# A nanobody against a Lactobacillaceae HAD-IA family hydrolase

Target, a HAD-IA family hydrolase from Lactobacillaceae: ATSYYQFEGAQALLRDLKSAGIRLMVGTNGVKKTQLSRLAGSKLDQYFIDCFISEDVGYAKPDERFFAPIKHKYADMSFQNTVMVGDRLQSDILGANQAGLKSIWYNPQQIAVDAPIKPTAVAHSYDQLRELML

Starting nanobody, numbered sequentially along the chain: QVQLQESGGGLVQAGGSLRLSCAASGRTSIINKMGWFRQAPGKEREFVAAVLWYIGVTYNADSVKGRFTISRDNAKNTVSLQMNSLKPEDTAVYYCAAKDKRDRDPFDYAYWGQGTQVTVSS

Predicted starting complex, target first:
């Protein structure tokens, strides 16, 4: 039940973001075969226009060079129009910040932070993500 | 209740610039997105640009990308639209709009200004 509602909430959010004209891309660490299998198996792949995996890029988050091929392919990306949503403070948020992108830390477990990494915003639920992005 | 007041419209030569401003007052804590729409005579109202209030991410319609810049000032509850390289087809009444964070429909802007005329002469 919990997994079903979490999946349903993510799908509804991604659908609404896509419908609002927001381009959705996956940026993930890992080996290409494994990450592509996870994306295809999730039934969420239909909402994403592109996928960037550290094995293909040659650099992993939080290295800001992970974002370089994304910025090259989508030359209109800027601090003003792009946000990285991620659950890993030390990779997703730090990497986005160093790459000059906005960041939202998705922290549903409400983990306390004693590190100096500052996201643009924090969301503890899909409803909060929705309020931030839609 | 939220009230929106636009300013900054006017007449400008093609290639020129204008800056529109929209001040929000009232119960502004419920706003999560503000934007600009325009309506040319005989045409439907169309989206121009929006900014997500809490994170500052902006969206532009394709027709104005690179020319118009939306920005916000949270301390003054205002958004601005800097319009550069104006063309005669940008002539329209420009409306400020605000979305209620409690409305789950991302396309439903609950609050609208009265509009300000922008006229671009050739």

Every structure and outcome here is a prediction, and none has been measured.

## The target's C-terminal end and nearby strands

The starting design is our first reference, and the first variant is I55T + K99R. In CDR2, I55 lies against the target's I104, T120 and L132 and hydrogen-bonds to K102 through its backbone; in CDR3, K99 rests on the target's last residue, L134. This binder is predicted to bind far more weakly than the reference. It has no reliable docked position. Threonine may be too small and polar for its patch, but either mutation could be responsible.

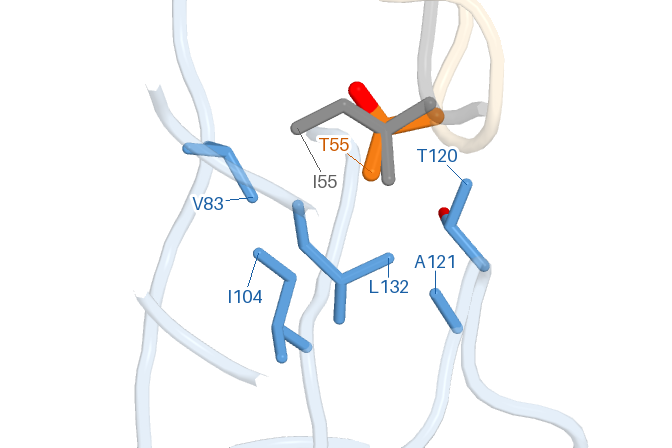
I55T near target V83, I104, T120, A121 and L132, with the old side chain gray, the new one orange and target residues blue. Only one of the repeated predictions is pictured each time, with dashes for its possible hydrogen bonds; the discussion ignores those that don't recur across predictions.

K99W changes only the lysine on target L134. Predicted binding is greatly diminished. Again no convincing pose emerges, so we can only infer that a rigid indole is a poor substitute for a slender, charged chain here.

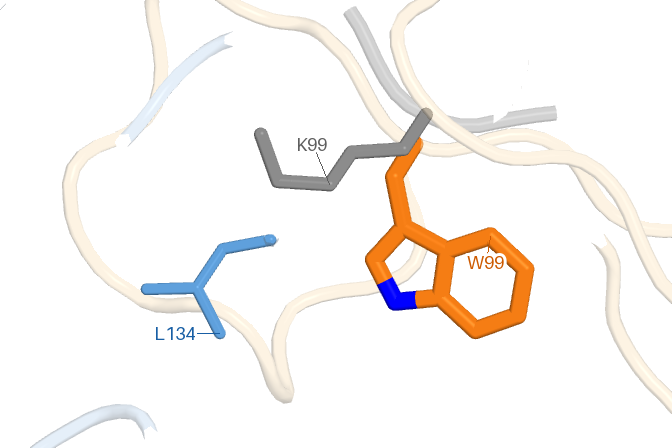
K99W beside target L134.

Next is R104I + F107L, both in CDR3. R104 forms a salt bridge with target D127 and lies against the like-charged R130, while F107 covers target S19 and A20. The prediction places this variant level with the reference. I104 in the binder keeps the backbone hydrogen bond to R130, and L107 only grazes its partners. Losing the salt bridge may be offset by relief from repulsion.

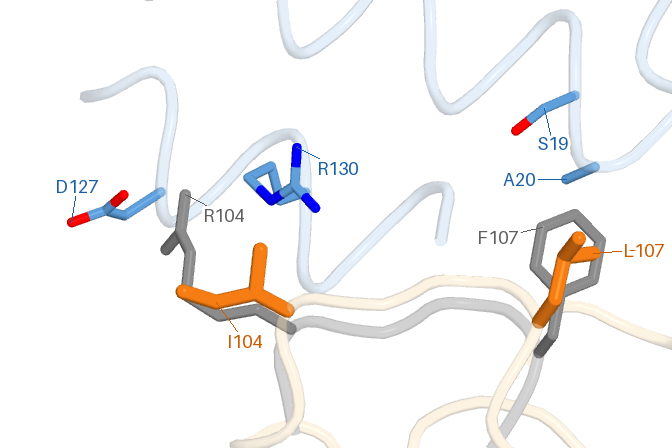
R104I + F107L with target S19, A20, D127 and R130.

K99Q is also built from the starting design, replacing the lysine on target L134. It is predicted to be the weaker binder. Glutamine hardly reaches L134, and the binder's T58 trades its hydrogen bonds with target Q80 for one with N81. Lysine's reach and charge probably both suit the chain end.

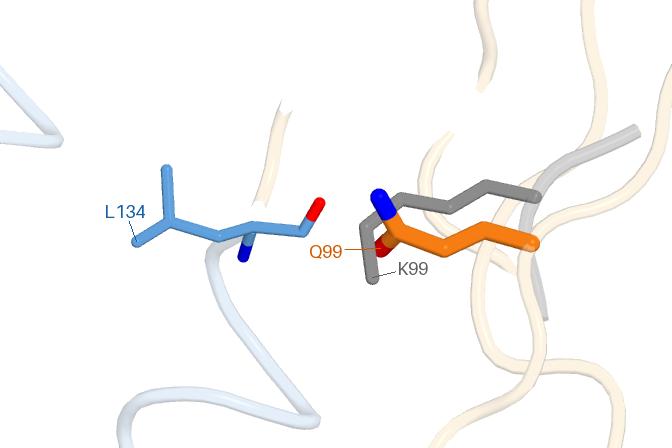
K99Q beside target L134.

## The target's Q80 loop and flanking helices

T58F + Y59V alters the end of CDR2. T58 hydrogen-bonds to the backbone of target Q80, and Y59 just brushes target I22 and M133. The modelled grip tightens, and this variant becomes the reference. F58 retains the backbone-to-backbone bond and lays its ring on Q80, V59 makes no lasting contact, and the binder's G56 gains a backbone bond to target K102. The added packing may help, though removing the tyrosine could matter too.

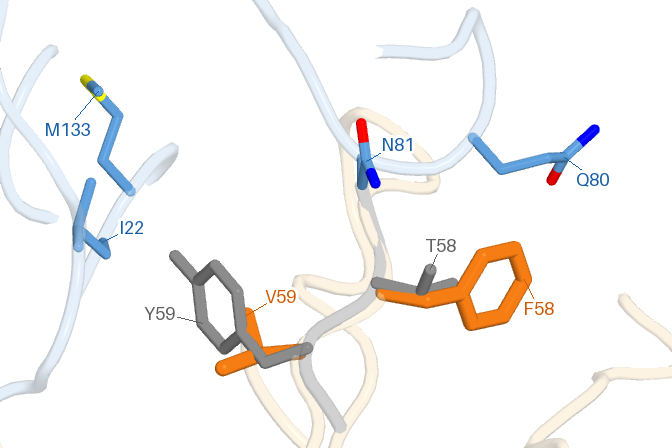
T58F + Y59V with target I22, Q80, N81 and M133.

P106Y replaces a CDR3 proline that sits against target D16 and L134. The mutation is predicted to reduce affinity. Tyrosine keeps both contacts and adds target S19 and A20, but the binder's R104 loses its backbone bond to R130. Proline may be holding the loop in a shape that matters more than extra surface.

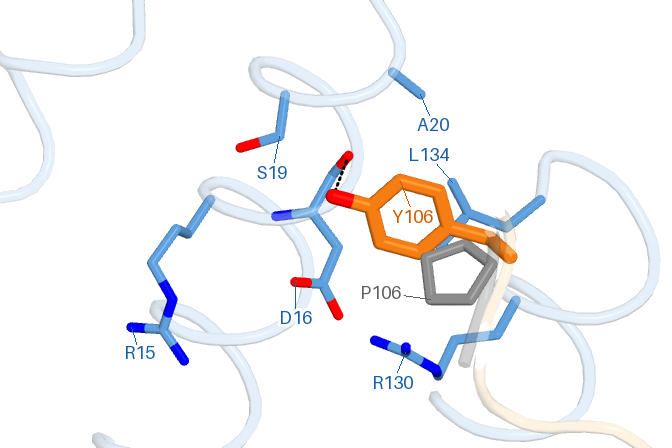
P106Y among target R15, D16, S19, A20, R130 and L134.

In CDR1 we come to N32K + K33R. N32 hydrogen-bonds to the backbone of target E131, and K33 to that of L134. This binder is expected to bind far more weakly than the reference. K32 forms a salt bridge with E131, but R33 only skims A20, M133 and L134, and both original bonds are gone. A new charge pair apparently cannot replace well-placed bonds to the target's main chain.

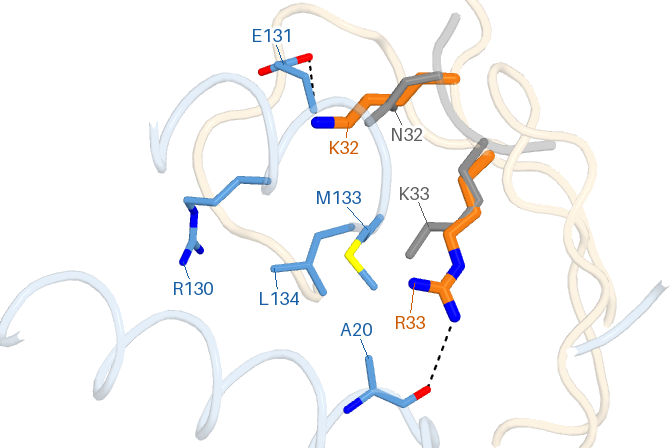
N32K + K33R with target A20, R130, E131, M133 and L134.

V59I + F107H changes a valine with no persistent target contact and the phenylalanine over target S19 and A20. Computed binding is enhanced, and both mutations go into the reference. I59 reaches target I22, while H107 stays against S19 and hydrogen-bonds to it. Each suits its partner, aliphatic against aliphatic and a polar ring against serine, but their contributions cannot be separated.

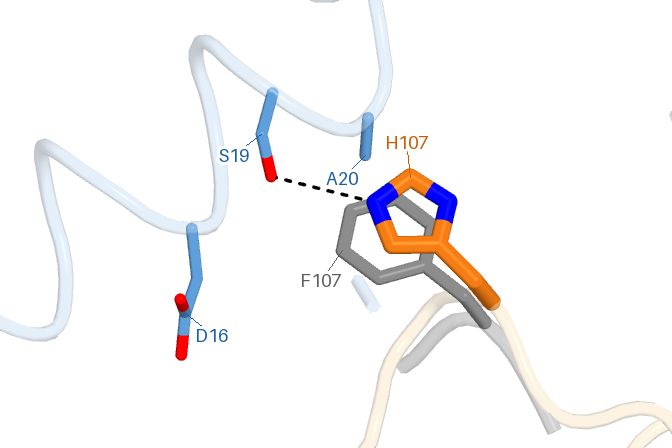
F107H with target D16, S19 and A20.

L52I + R104E changes the CDR2 leucine on target M133 and the arginine paired with target D127. The prediction puts it below the reference. I52 touches both M133 and I22, but the binder's I55 slips off T120 and L132. E104 keeps the backbone bond to R130 while bringing a negative charge near D127. That repulsion and the disturbed CDR2 packing are both plausible costs.

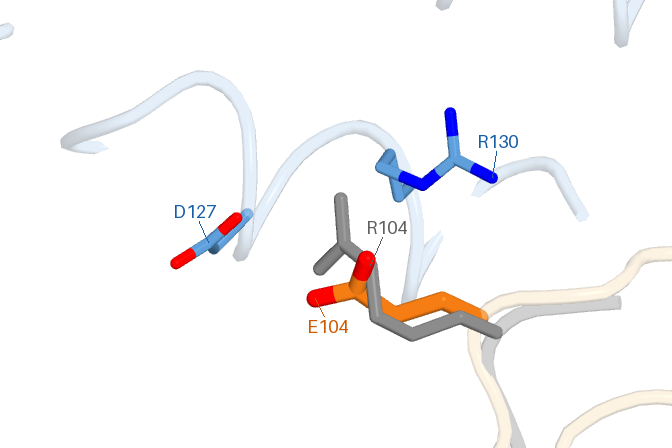
R104E with target D127 and R130.

## CDR2 and the loops beside it

F58I swaps the ring lying on target Q80 for a branched chain. The variant is predicted to be neither stronger nor weaker, so F58 stays. Isoleucine preserves the backbone bond to Q80 and touches both Q80 and N81, suggesting that aromaticity is unnecessary here.

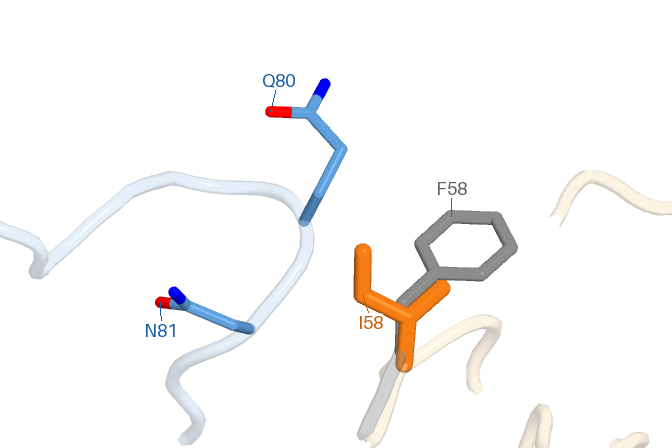
F58I with target Q80 and N81.

I55F + V57A enlarges the residue against target I104, T120 and L132 and trims the one against N81 and V83. The modelled grip loosens greatly. F55 adds contacts with target K102 and A121, but A57 scarcely meets N81, and the binder's G56 loses its bond to K102. The ring may crowd the loop, or alanine may leave a gap; a longer list of neighbors is no guarantee of fit.

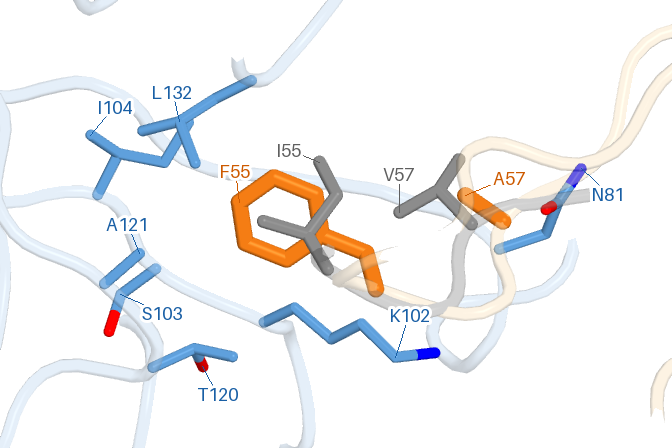
I55F + V57A with target N81, K102, S103, I104, T120, A121 and L132.

N32Y + R104Y replaces the asparagine bonded to target E131's backbone and the arginine bridging to D127. The pair is predicted to reduce affinity sharply. No dependable pose remains to explain why. Since position 104 accepted isoleucine in an earlier pair, I suspect the loss of N32, though tyrosine could be too bulky at either site.

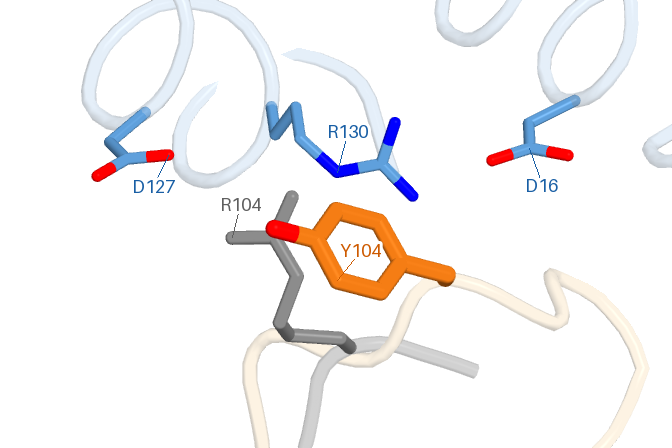
R104Y near target D16, D127 and R130.

F58L again replaces the ring on target Q80. This binder is expected to bind about as strongly as the reference, which is unchanged. Leucine keeps both the packing and the backbone bond at Q80, so several sizeable hydrophobic side chains seem to serve.

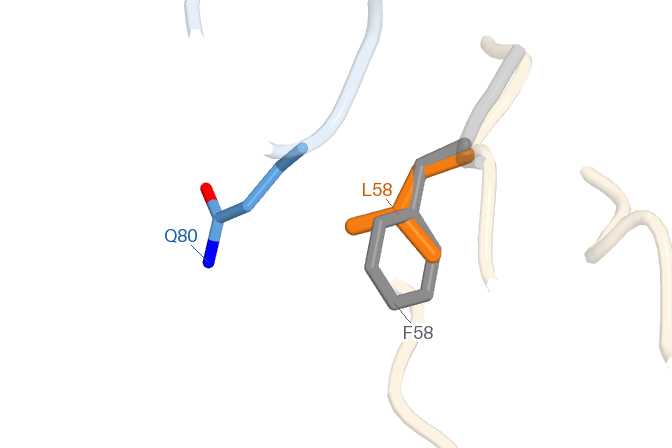
F58L beside target Q80.

N32P + P106V removes the side chain bonded to target E131 and the proline against D16 and L134. Predicted binding is diminished. P32 cannot donate a hydrogen bond and barely meets E131, while V106 retains only L134. The binder's K33 and K99 both lose their bonds to L134's backbone, which suggests that the contacts around the chain end depend on one another.

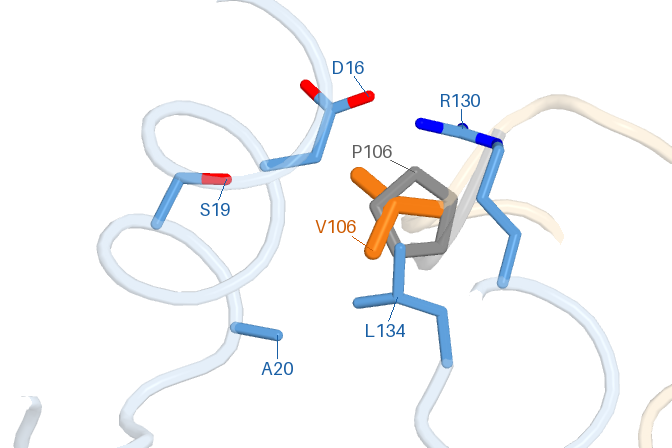
P106V among target D16, S19, A20, R130 and L134.

V57I adds one methylene group to the valine against target N81 and V83. The prediction places it above the reference, and it is carried forward. I57 lies against target N81, T82 and K102, and the binder's F58 shifts its packing and backbone bond from Q80 to N81. The longer side chain probably fills the space between loop and strand more snugly.

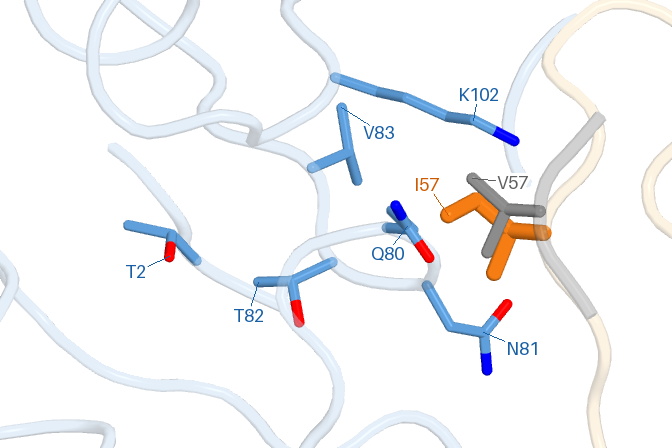
V57I with target T2, Q80, N81, T82, V83 and K102.

I55L + F58W is built on that reference, changing the isoleucine on target I104, T120 and L132 and the ring now on N81. It is predicted to be neither stronger nor weaker and is not kept. L55 holds I104 and L132 but loses T120, and W58 makes the same contacts as phenylalanine. Both positions appear to accept these conservative changes.

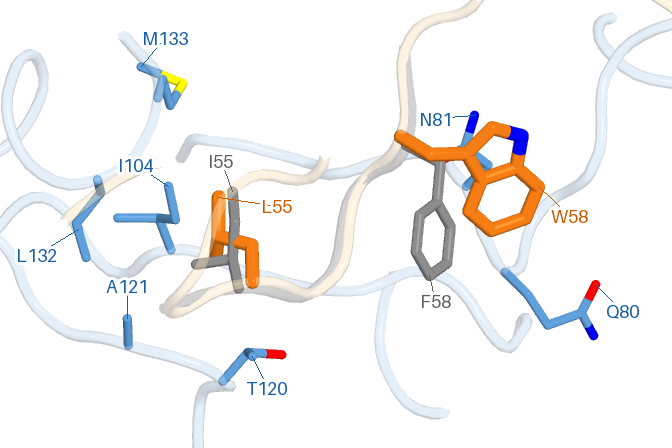
I55L + F58W with target Q80, N81, I104, T120, A121, L132 and M133.

L52R + F58E puts charges in place of the residues resting on target M133 and N81. The computed grip loosens greatly. R52 touches I22 and M133 and bonds to the M133 backbone, while E58 keeps only its backbone bond to N81. The binder also loses the I59 contact with I22, the P106 contact with D16 and the H107 bond to S19. Burying a charge against nonpolar residues is a likely penalty, as is the lost packing at 58.

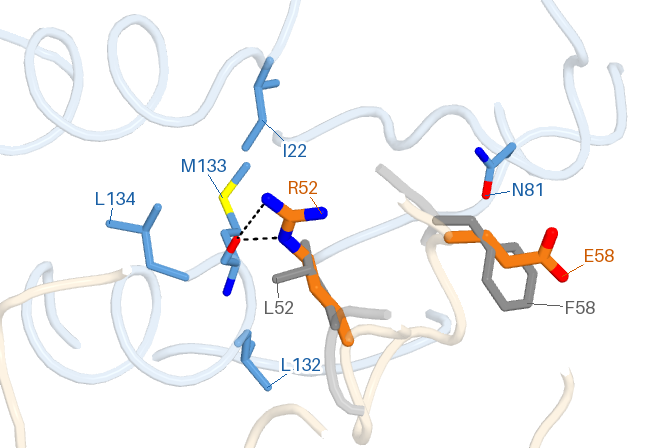
L52R + F58E with target I22, N81, L132, M133 and L134.

## The edge of CDR1

I31T changes a binder residue that has no lasting contact with the target. The mutation is predicted to be neutral for affinity and is not kept. Threonine makes no steady contact either, as one would expect outside the interface.

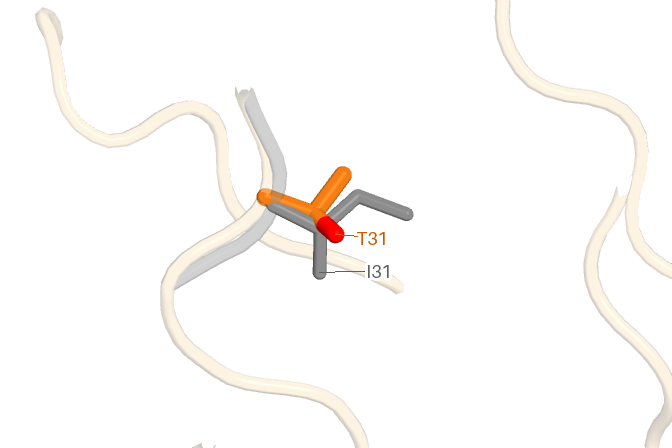
I31T, with no target residue close enough to be drawn.

## The whole interface

The best design overall carries V57I + T58F + Y59I + F107H. It is predicted to bind far better than the starting nanobody, and its interface is modelled with confidence.

Final nanobody: QVQLQESGGGLVQAGGSLRLSCAASGRTSIINKMGWFRQAPGKEREFVAAVLWYIGIFINADSVKGRFTISRDNAKNTVSLQMNSLKPEDTAVYYCAAKDKRDRDPHDYAYWGQGTQVTVSS

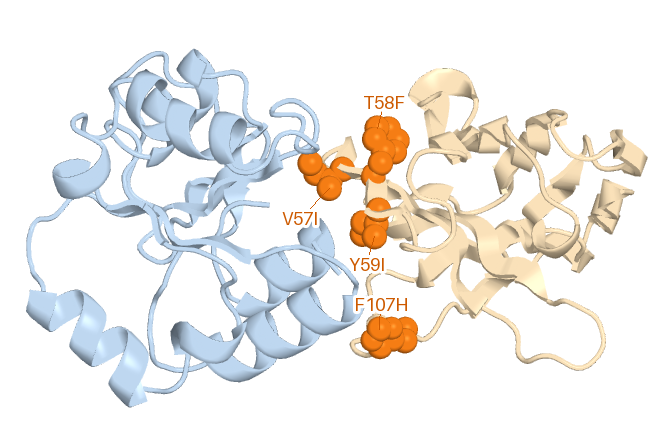
The final complex, with the target pale blue, the binder pale orange and side chains that differ from the start as orange spheres.

The predictions favor a binder that holds the target's C-terminal end by its backbone, with N32 bonded to E131 and K33 and K99 to L134. Every variant that changed one of these binder residues fared worse, though only K99 was changed alone. Proline is preferred at binder position 106, against target D16 and L134.

In CDR2 they favor hydrophobic side chains of the right size: leucine at 52 on target M133, tyrosine at 54 on L132, isoleucine or leucine at 55 on I104 and L132, isoleucine at 57 between N81 and K102, and isoleucine at 59 on I22. Position 58 accepts several large nonpolar residues while its backbone bonds to the target's Q80–N81 loop. In CDR3, histidine at 107 suits target S19, and the R104 salt bridge to D127 appears dispensable.

The predictions argue against replacing K99 or P106 and, less certainly because these mutations came in pairs, against charges at 52 or 58, an acid at 104, a polar or aromatic residue at 55, a smaller one at 57, and giving up the CDR1 hydrogen bonds for new side-chain contacts.